# A nanobody against a Myxococcia CRM domain, one mutation at a time

A histidine on the face of a helix, with basic side chains on one side and small or greasy ones on the other, marks this binding site. The target is a CRM domain-containing protein from Myxococcia, and the binder is a nanobody (VHH).

Target sequence: MPLTGKQRRHLRALGHHLEPVVIVGQSGVTEGVIAAVEQALQDHELIKVKINEGPETRQEASARIAEGTGAEQAQLLGRTALYFKKRKEKSKFEKF

Starting nanobody: EVQLVESGGGLVQAGGSLRLSCVASGIMTDDMVLAWYRQPPGNERDWVATIFYDYLHYADSVKGRFTVSRDNAKNTLYLQMNSLEPEDTATYYCWDGDEDIWGQGTLVTVSS

A model of the two together, with the target as the first chain:
Amino acid sequence: MPLTGKQRRHLRALGHHLEPVVIVGQSGVTEGVIAAVEQALQDHELIKVKINEGPETRQEASARIAEGTGAEQAQLLGRTALYFKKRKEKSKFEKF
Amino acid sequence: EVQLVESGGGLVQAGGSLRLSCVASGIMTDDMVLAWYRQPPGNERDWVATIFYDYLHYADSVKGRFTVSRDNAKNTLYLQMNSLEPEDTATYYCWDGDEDIWGQGTLVTVSS
């Protein structure tokens, strides 16, 4: 189920303090980037990704990351995207 | 609209304890994202802790020493600070993350 507006607002608030843990460089959204984001989501469920200038627009890169990882995008603010993917077990986000 | 008022700050010796309170003017519920931040003298505001339902998350520098909690019946958010260090000296702010509302802050000074 897609995130509701209220859920997105909660996730933005919960992630406010986060620093990006994955950086998309000038090569764009590579298989390596997708793997890194997947691992970070497995570790943290809610992460920020920095999308530097590259071959894709920030909207294209953001969408490719969501598609490739199965994550929901809770925010795209400037060149920073907030992604959420709840773990099936031992989730820290049980209310989502 | 919700207003937040922090209290409980003061001067405390290193190794001591202090409990901060943040009273909300509106009704406090479990589905609110509430947090503590702190601003050391001459520095930027740093995140300390967040509470949302039973989700409790802490900055690495305070894990094991600080505990965030809330009492919805009193519309109050708490920060229990133990084993205080001089580096914990800062103005502590309460934050409603859903409404992006900050309190005015309460000063904590930890002396050696």
């Amino acid at each position: 189920m897609p995130l509701t507006g209220k859920q997105r607002r909660h996730l933005r608030a919960l992630g406010h303090h986060l620093e990006p843990v994955v950086i998309v460089g000038q090569s764009g959204v590579t298989e390596g980037v997708i793997a890194a984001v997947e691992q970070a989501l497995q570790d943290h469920e809610l992460i920020k990704v920095k999308i530097n200038e590259g071959p894709e627009t920030r909207q294209e890169a953001s969408a490719r990351i969501a598609e490739g990882t199965g994550a929901e995008q809770a925010q795209l603010l400037g060149r920073t995207a907030l992604y959420f993917k709840k773990r099936k077990e031992k989730s820290k986000f049980e209310k989502f | 609209e919700v207003q937040l008022v922090e209290s409980g700050g003061g001067l405390v010796q290193a190794g001591g304890s202090l409990r901060l309170s943040c009273v909300a003017s509106g009704i406090m519920t479990d589905d609110m994202v509430l947090a503590w931040y702190r601003q050391p003298p001459g520095n930027e505001r740093d995140w300390v802790a967040t509470i949302f339902y039973d989700y409790l998350h802490y900055a690495d520098s305070v894990k094991g020493r600080f505990t965030v909690s809330r009492d919805n019946a009193k519309n109050t958010l708490y920060l229990q600070m133990n084993s205080l260090e001089p580096e914990d000296t800062a103005t502590y702010y309460c934050w409603d993350g859903d409404e992006d509302i900050w309190g005015q802050g309460t000063l904590v000074t930890v002396s050696s």

Residues are numbered sequentially along each chain, not by an antibody scheme. Nothing here is measured in a lab: every structure and every outcome is a computed prediction.

That histidine is the target's His10. Its helical neighbours are Lys6, Arg9, Ala13, Leu14 and His16, while target loops supply His17, Lys92, Phe93, Lys95 and Phe96. The nanobody meets them with its three binding loops, CDR1 to CDR3, and part of its framework. Each trial makes one mutation in the template, meaning the best nanobody so far.

## Trial 1: Phe52His

Phe52His, in CDR2, is expected to give a much weaker binder. Phe52 rests against the target's His10, Leu14 and Phe96, whereas the histidine variant cannot be placed reliably on the target. A smaller, more polar ring probably suits this largely nonpolar patch poorly.

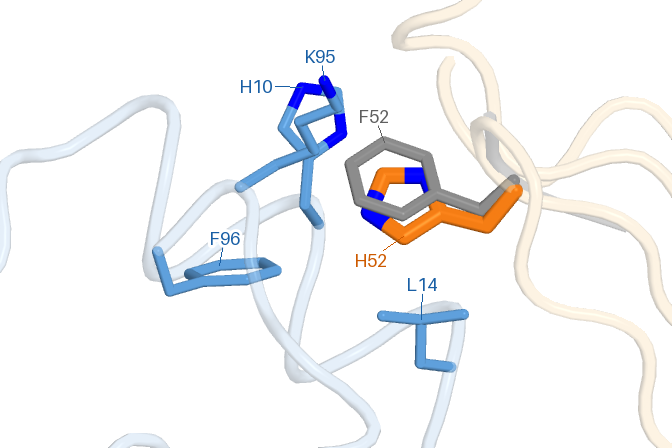
Phe52His laid onto the template's pose, with the old side chain gray, the new one orange, and target His10, Leu14, Lys95 and Phe96 blue. These views use one predicted model apiece and draw its polar contacts as dashes; the text goes by what most predictions agree on, which may be fewer bonds.

## Trial 2: Asp31Thr

With Asp31Thr in CDR1, a much weaker binder is expected. Asp31 forms a salt bridge with target Lys6 and a backbone hydrogen bond to His10. The threonine variant has no dependable bound structure, so the cause is uncertain, but losing the negative charge beside Lys6 is a likely one.

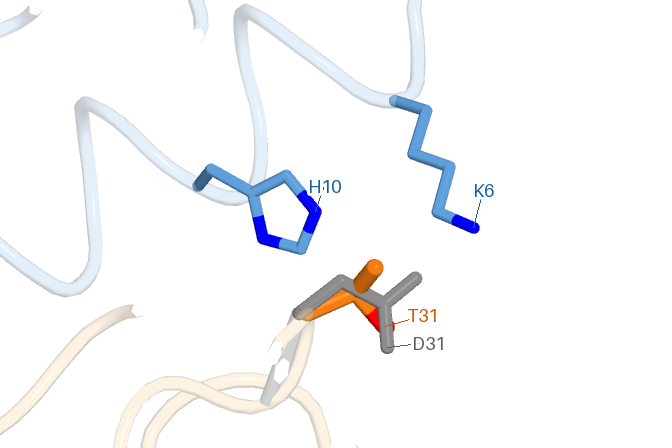
Asp31Thr laid onto the template's pose, beside target Lys6 and His10.

## Trial 3: Thr50Arg

The CDR2 mutant Thr50Arg is expected to be a far weaker binder. Thr50 only grazes target Leu14, and with arginine the prediction finds no convincing way to dock. A long, positive side chain may be hard to house here, so a light contact need not mean spare room.

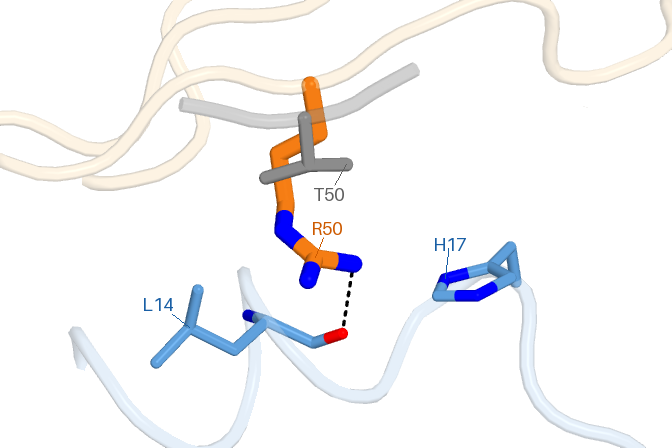
Thr50Arg near target Leu14 and His17.

## Trial 4: Phe52Met

Phe52Met is expected to make a weaker binder. Methionine keeps the ring's contacts with target His10, Leu14 and Phe96 and adds Phe93. Elsewhere, binder Asp31 settles against His10, and binder Asp54 gains packing and a salt bridge with target Lys95. These gains do not explain the decline; perhaps a flexible chain fills the space less well than a flat ring.

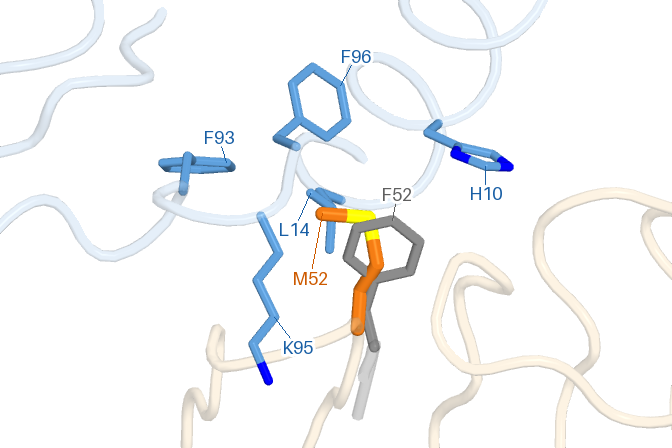
Phe52Met among target His10, Leu14, Phe93, Lys95 and Phe96.

## Trial 5: Tyr55Phe

Tyr55Phe removes a hydroxyl from CDR2, and the result is expected to be a much weaker binder. Tyr55 lies against target Leu14, Lys92 and Phe93, while the variant's placement is too uncertain to interpret. No hydrogen bond to the target is seen for that hydroxyl, leaving the large effect unexplained.

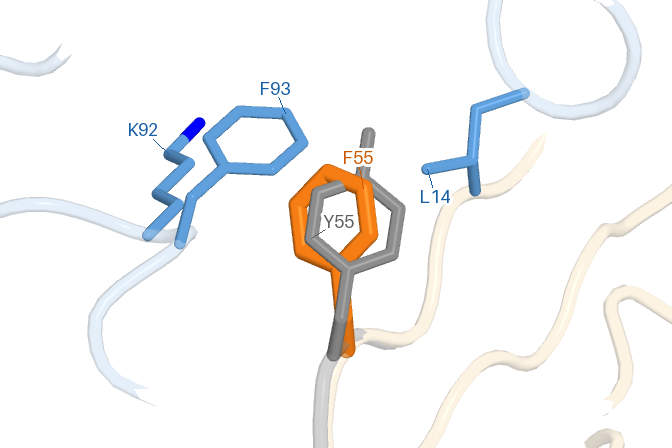
Tyr55Phe beside target Leu14, Lys92 and Phe93.

## Trial 6: His57Glu

His57Glu, in CDR2, is expected to give a stronger binder. The histidine brushes target His17, and the glutamate brushes both His17 and Lys92. Since these contacts are faint, the gain may come from attraction between the new negative charge and a lysine-rich surface. Glu57 enters the template.

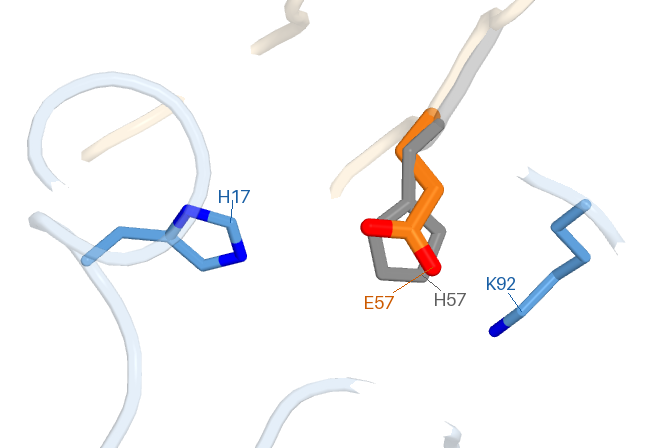
His57Glu near target His17 and Lys92.

## Trial 7: Val33Ser

A much weaker binder is expected from Val33Ser in CDR1. Valine nestles against His10, Ala13 and Leu14 on the target helix, and serine exchanges that packing for a hydrogen bond to His10. The bond apparently cannot repay the lost nonpolar contact.

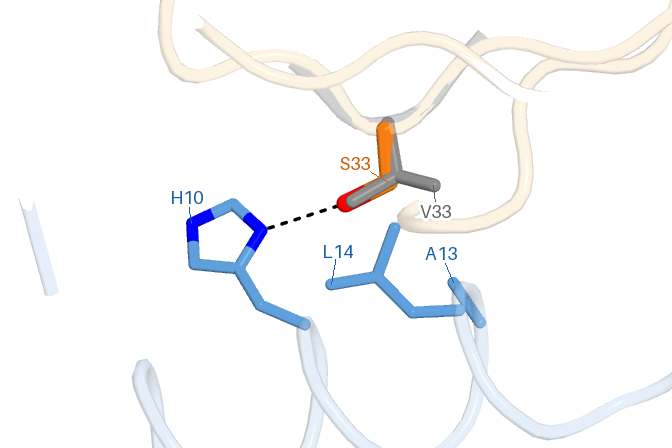
Val33Ser facing target His10, Ala13 and Leu14.

## Trial 8: Tyr55Leu

The Tyr55Leu variant is expected to be a stronger binder. Leucine stays against target Lys92 and Phe93 but gives up tyrosine's contact with Leu14, so the contacts alone do not explain the gain. Its compact, branched shape may fit the target loop better, and the hydroxyl is evidently dispensable. Leu55 joins Glu57 in the template.

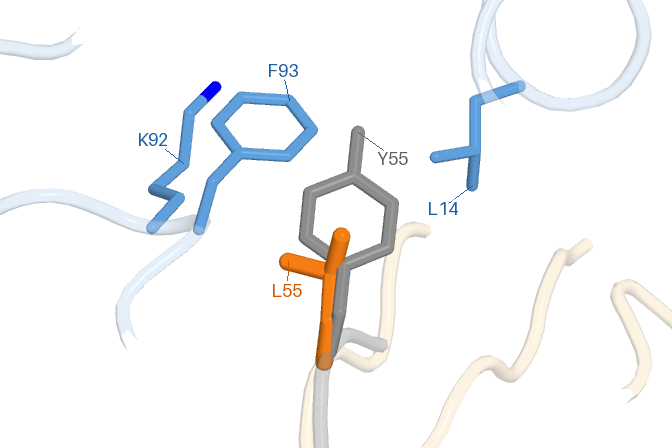
Tyr55Leu beside target Leu14, Lys92 and Phe93.

## Trial 9: Leu55Phe

Leu55Phe puts a ring back and is expected to yield a weaker binder. Phenylalanine keeps target Lys92 but trades Phe93 for Leu14. A salt bridge that the template now has, from binder Asp54 to target Lys95, also disappears. Phenylalanine has fared poorly in two backgrounds, suggesting that hydrophobicity alone is not enough here.

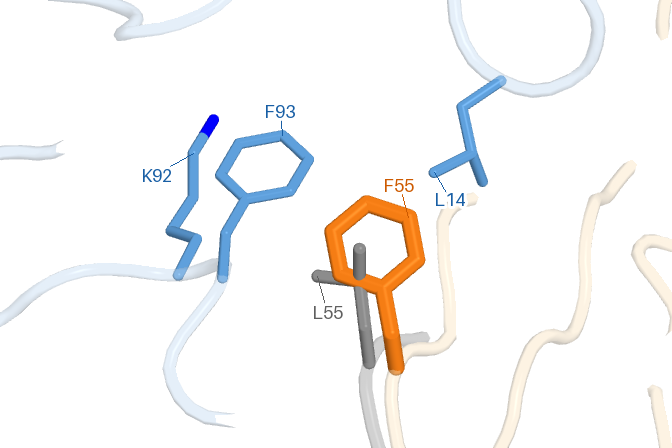
Leu55Phe with target Leu14, Lys92 and Phe93.

## Trial 10: Gly97Pro

In CDR3, Gly97Pro is expected to produce a much weaker binder. Glycine hardly reaches target Ala13, whereas proline presses against it. Binder Leu55 gains contact with target Leu14, but binder Asp54 loses its salt bridge to Lys95. Proline restricts the backbone and may deny the loop a shape that glycine allows.

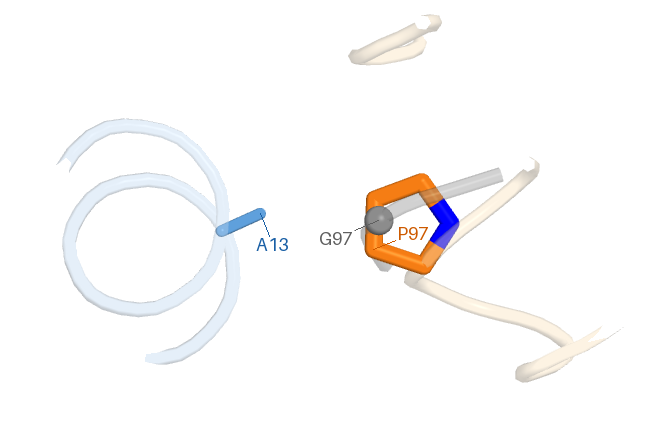
Gly97Pro next to target Ala13.

## Trial 11: Leu55Gln

With Leu55Gln, the nanobody is expected to be a weaker binder. Leucine's packing against target Lys92 and Phe93 fades to a glancing touch. A polar amide is probably a poorer partner for an aromatic ring and the hydrocarbon stem of a lysine.

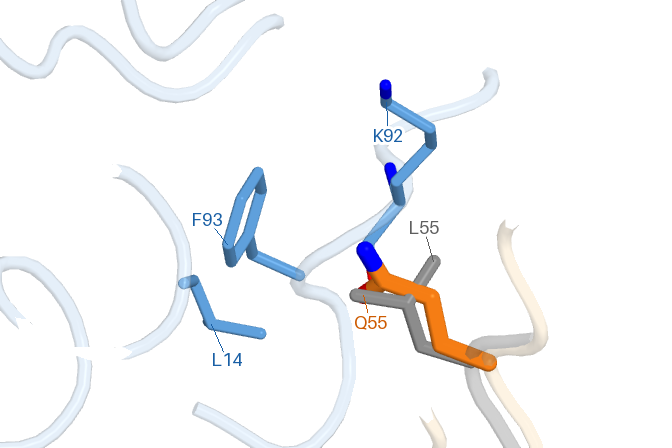
Leu55Gln near target Leu14, Lys92 and Phe93.

## Trial 12: Phe52Ile

Phe52Ile is expected to give a far weaker binder. Isoleucine meets the same target residues, His10, Leu14 and Phe96, so the list of partners offers no explanation. Taken with the histidine and methionine variants, it suggests a need for a side chain that is large, flat and nonpolar all at once.

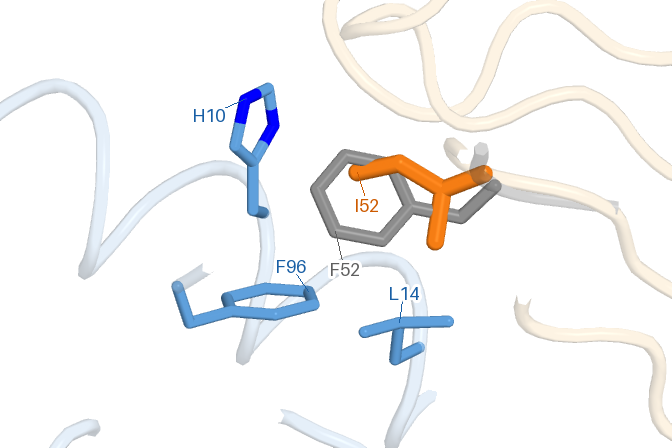
Phe52Ile among target His10, Leu14 and Phe96.

## Trial 13: Val33Ala

The expectation for Val33Ala is a weaker binder. Alanine retains target Leu14 but no longer reaches His10 or Ala13. Both alanine and serine fall short of valine, which suggests that its nonpolar bulk is needed to cover this stretch of helix.

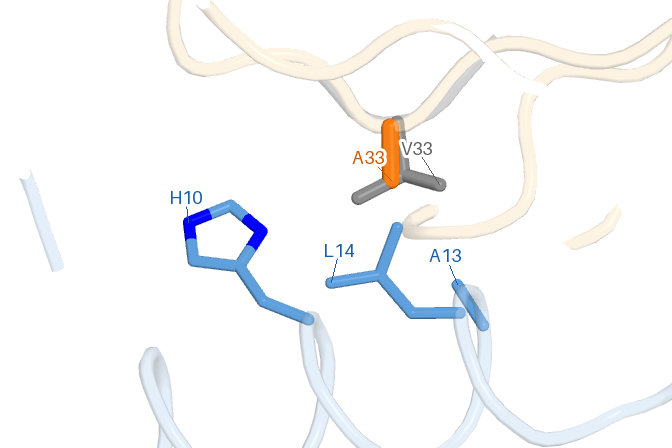
Val33Ala facing target His10, Ala13 and Leu14.

## Trial 14: Tyr53Asn

Tyr53Asn, in CDR2, is expected to be about as strong a binder as the template. Tyrosine leans on target Lys95, while asparagine makes no lasting contact with the target. That packing therefore seems to contribute little. With nothing gained, the template keeps Tyr53.

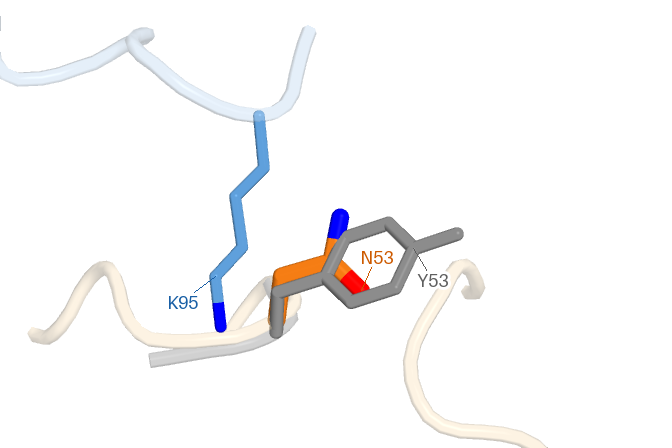
Tyr53Asn near target Lys95.

## Trial 15: Asp54Glu

Asp54Glu lengthens a CDR2 acid by one carbon and is expected to make a stronger binder. Aspartate's salt bridge to target Lys95 is lost, and glutamate finds no consistent partner, but binder Leu55 now reaches target Leu14. The loop may sit better overall, although that same new contact did not rescue Gly97Pro. Glu54 is carried forward with Leu55 and Glu57.

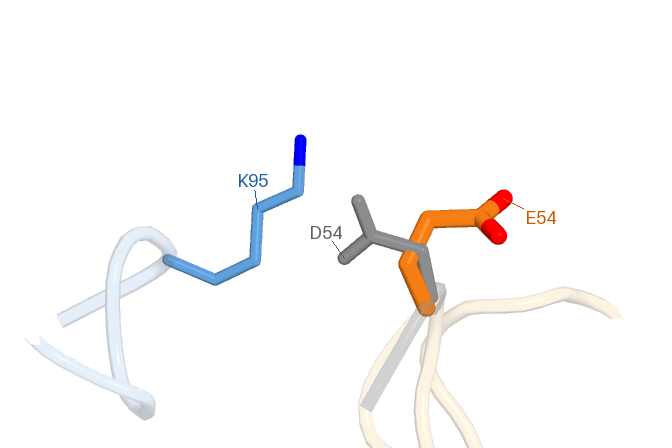
Asp54Glu near target Lys95.

## Trial 16: Gly97Pro with Glu54

On the updated template, Gly97Pro is again expected to be a much weaker binder. Proline turns a faint contact with target Ala13 into packing, but binder Trp95 loses Ala13, and binder Asp31 and Asp98 each lose a hydrogen bond to target His10. In both backgrounds, proline appears to gain its contact at the expense of others.

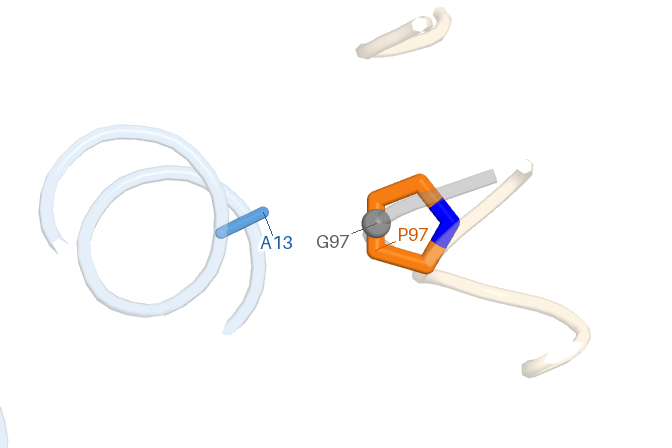
Gly97Pro beside target Ala13.

## Trial 17: Asp31Tyr

A far weaker binder is expected with Asp31Tyr. The backbone hydrogen bond to target His10 survives, but aspartate's additional hydrogen bond to His10 and its salt bridge to Lys6 are gone. Binder Leu55 also slips off target Leu14. As with threonine, the missing carboxylate is the likely cause.

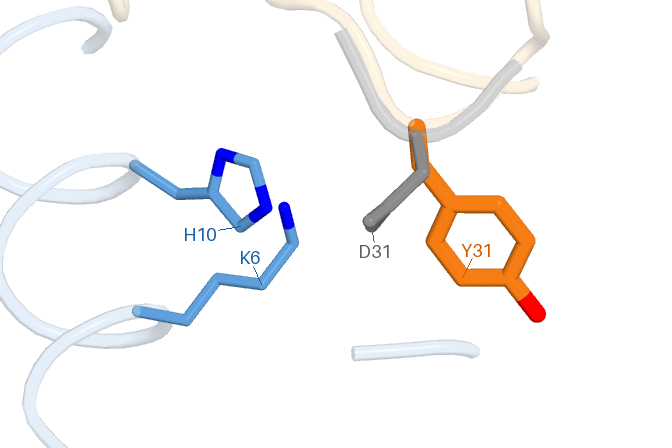
Asp31Tyr with target Lys6 and His10.

## Trial 18: Tyr53Glu

Tyr53Glu is expected to result in a much weaker binder. Tyrosine's packing against target Lys95 gives way to a salt bridge with Lys6, and the nanobody docks differently. Because asparagine is tolerated here, losing the ring is unlikely to be the problem. The added charge may instead draw the binder into a poorer arrangement.

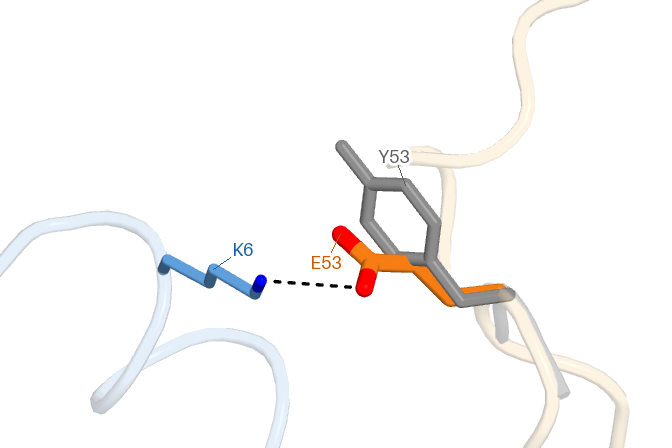
Tyr53Glu near target Lys6, with the old binder laid onto the new pose.

## Trial 19: Asp98His

The CDR3 mutant Asp98His is expected to be a weaker binder. Aspartate hydrogen-bonds to target His10, whereas histidine lies against Arg9 instead. That packing probably cannot replace both the hydrogen bond and a negative charge beside a basic helix.

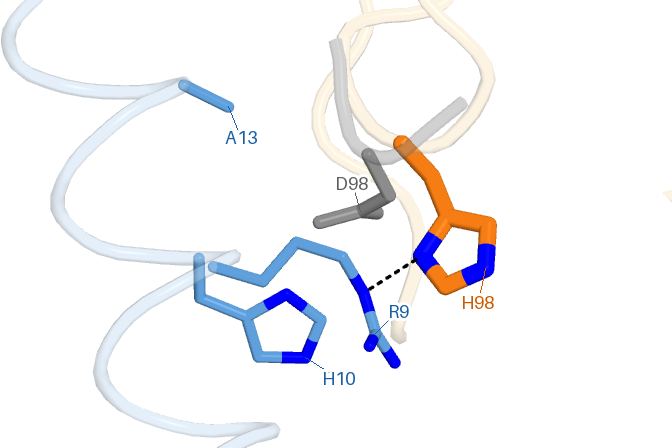
Asp98His near target Arg9, His10 and Ala13.

## The resulting design: Asp54Glu/Tyr55Leu/His57Glu

The best design overall carries Asp54Glu/Tyr55Leu/His57Glu, all in CDR2, and is expected to be a much stronger binder than the starting nanobody.

Final nanobody: EVQLVESGGGLVQAGGSLRLSCVASGIMTDDMVLAWYRQPPGNERDWVATIFYELLEYADSVKGRFTVSRDNAKNTLYLQMNSLEPEDTATYYCWDGDEDIWGQGTLVTVSS

Its interface is predicted with confidence. Binder Glu57 now forms a salt bridge with target Lys92, Leu55 lies against target Leu14, Lys92 and Phe93, and Phe52 adds target Lys95 to its original partners.

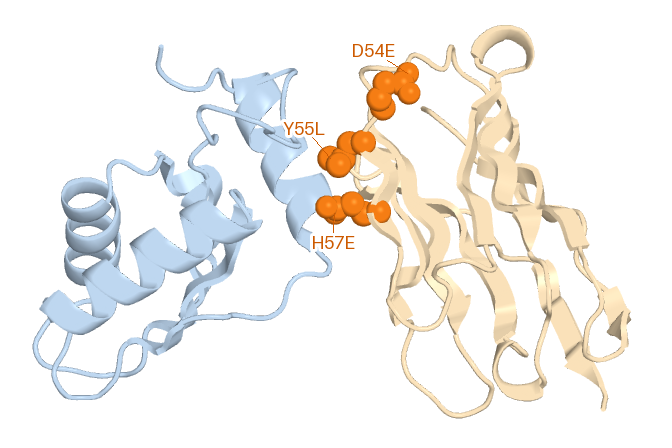
The whole final complex, with the target pale blue, the binder pale orange, and the Asp54Glu/Tyr55Leu/His57Glu side chains as orange spheres.

## What this target wants from a binder

The predictions favor a closely fitted nonpolar centre. On the binder, that means valine at 33 to cover target His10, Ala13 and Leu14, phenylalanine at 52 against His10, Leu14 and Phe96, and leucine at 55 against Lys92 and Phe93. Binder Tyr37, Trp47 and Trp95 add aromatic packing around target Ala13, His16 and His17, though no trial tests their importance.

Around that centre, the predictions favor acids in particular places: binder Asp31 for target Lys6 and His10, Asp98 for His10, and Glu57 for Lys92. At binder position 54 they prefer glutamate to aspartate, even without a steady contact, while position 53 accepts tyrosine or asparagine.

They disfavor shrinking binder Val33, swapping Phe52 for histidine, methionine or isoleucine, and removing the acid at 31 or 98. Also best avoided are arginine at 50, glutamate at 53, phenylalanine or glutamine at 55, and proline at 97. Several of these make a new contact and are still expected to bind more weakly, so weigh each contact gained against what the rest of the interface gives up.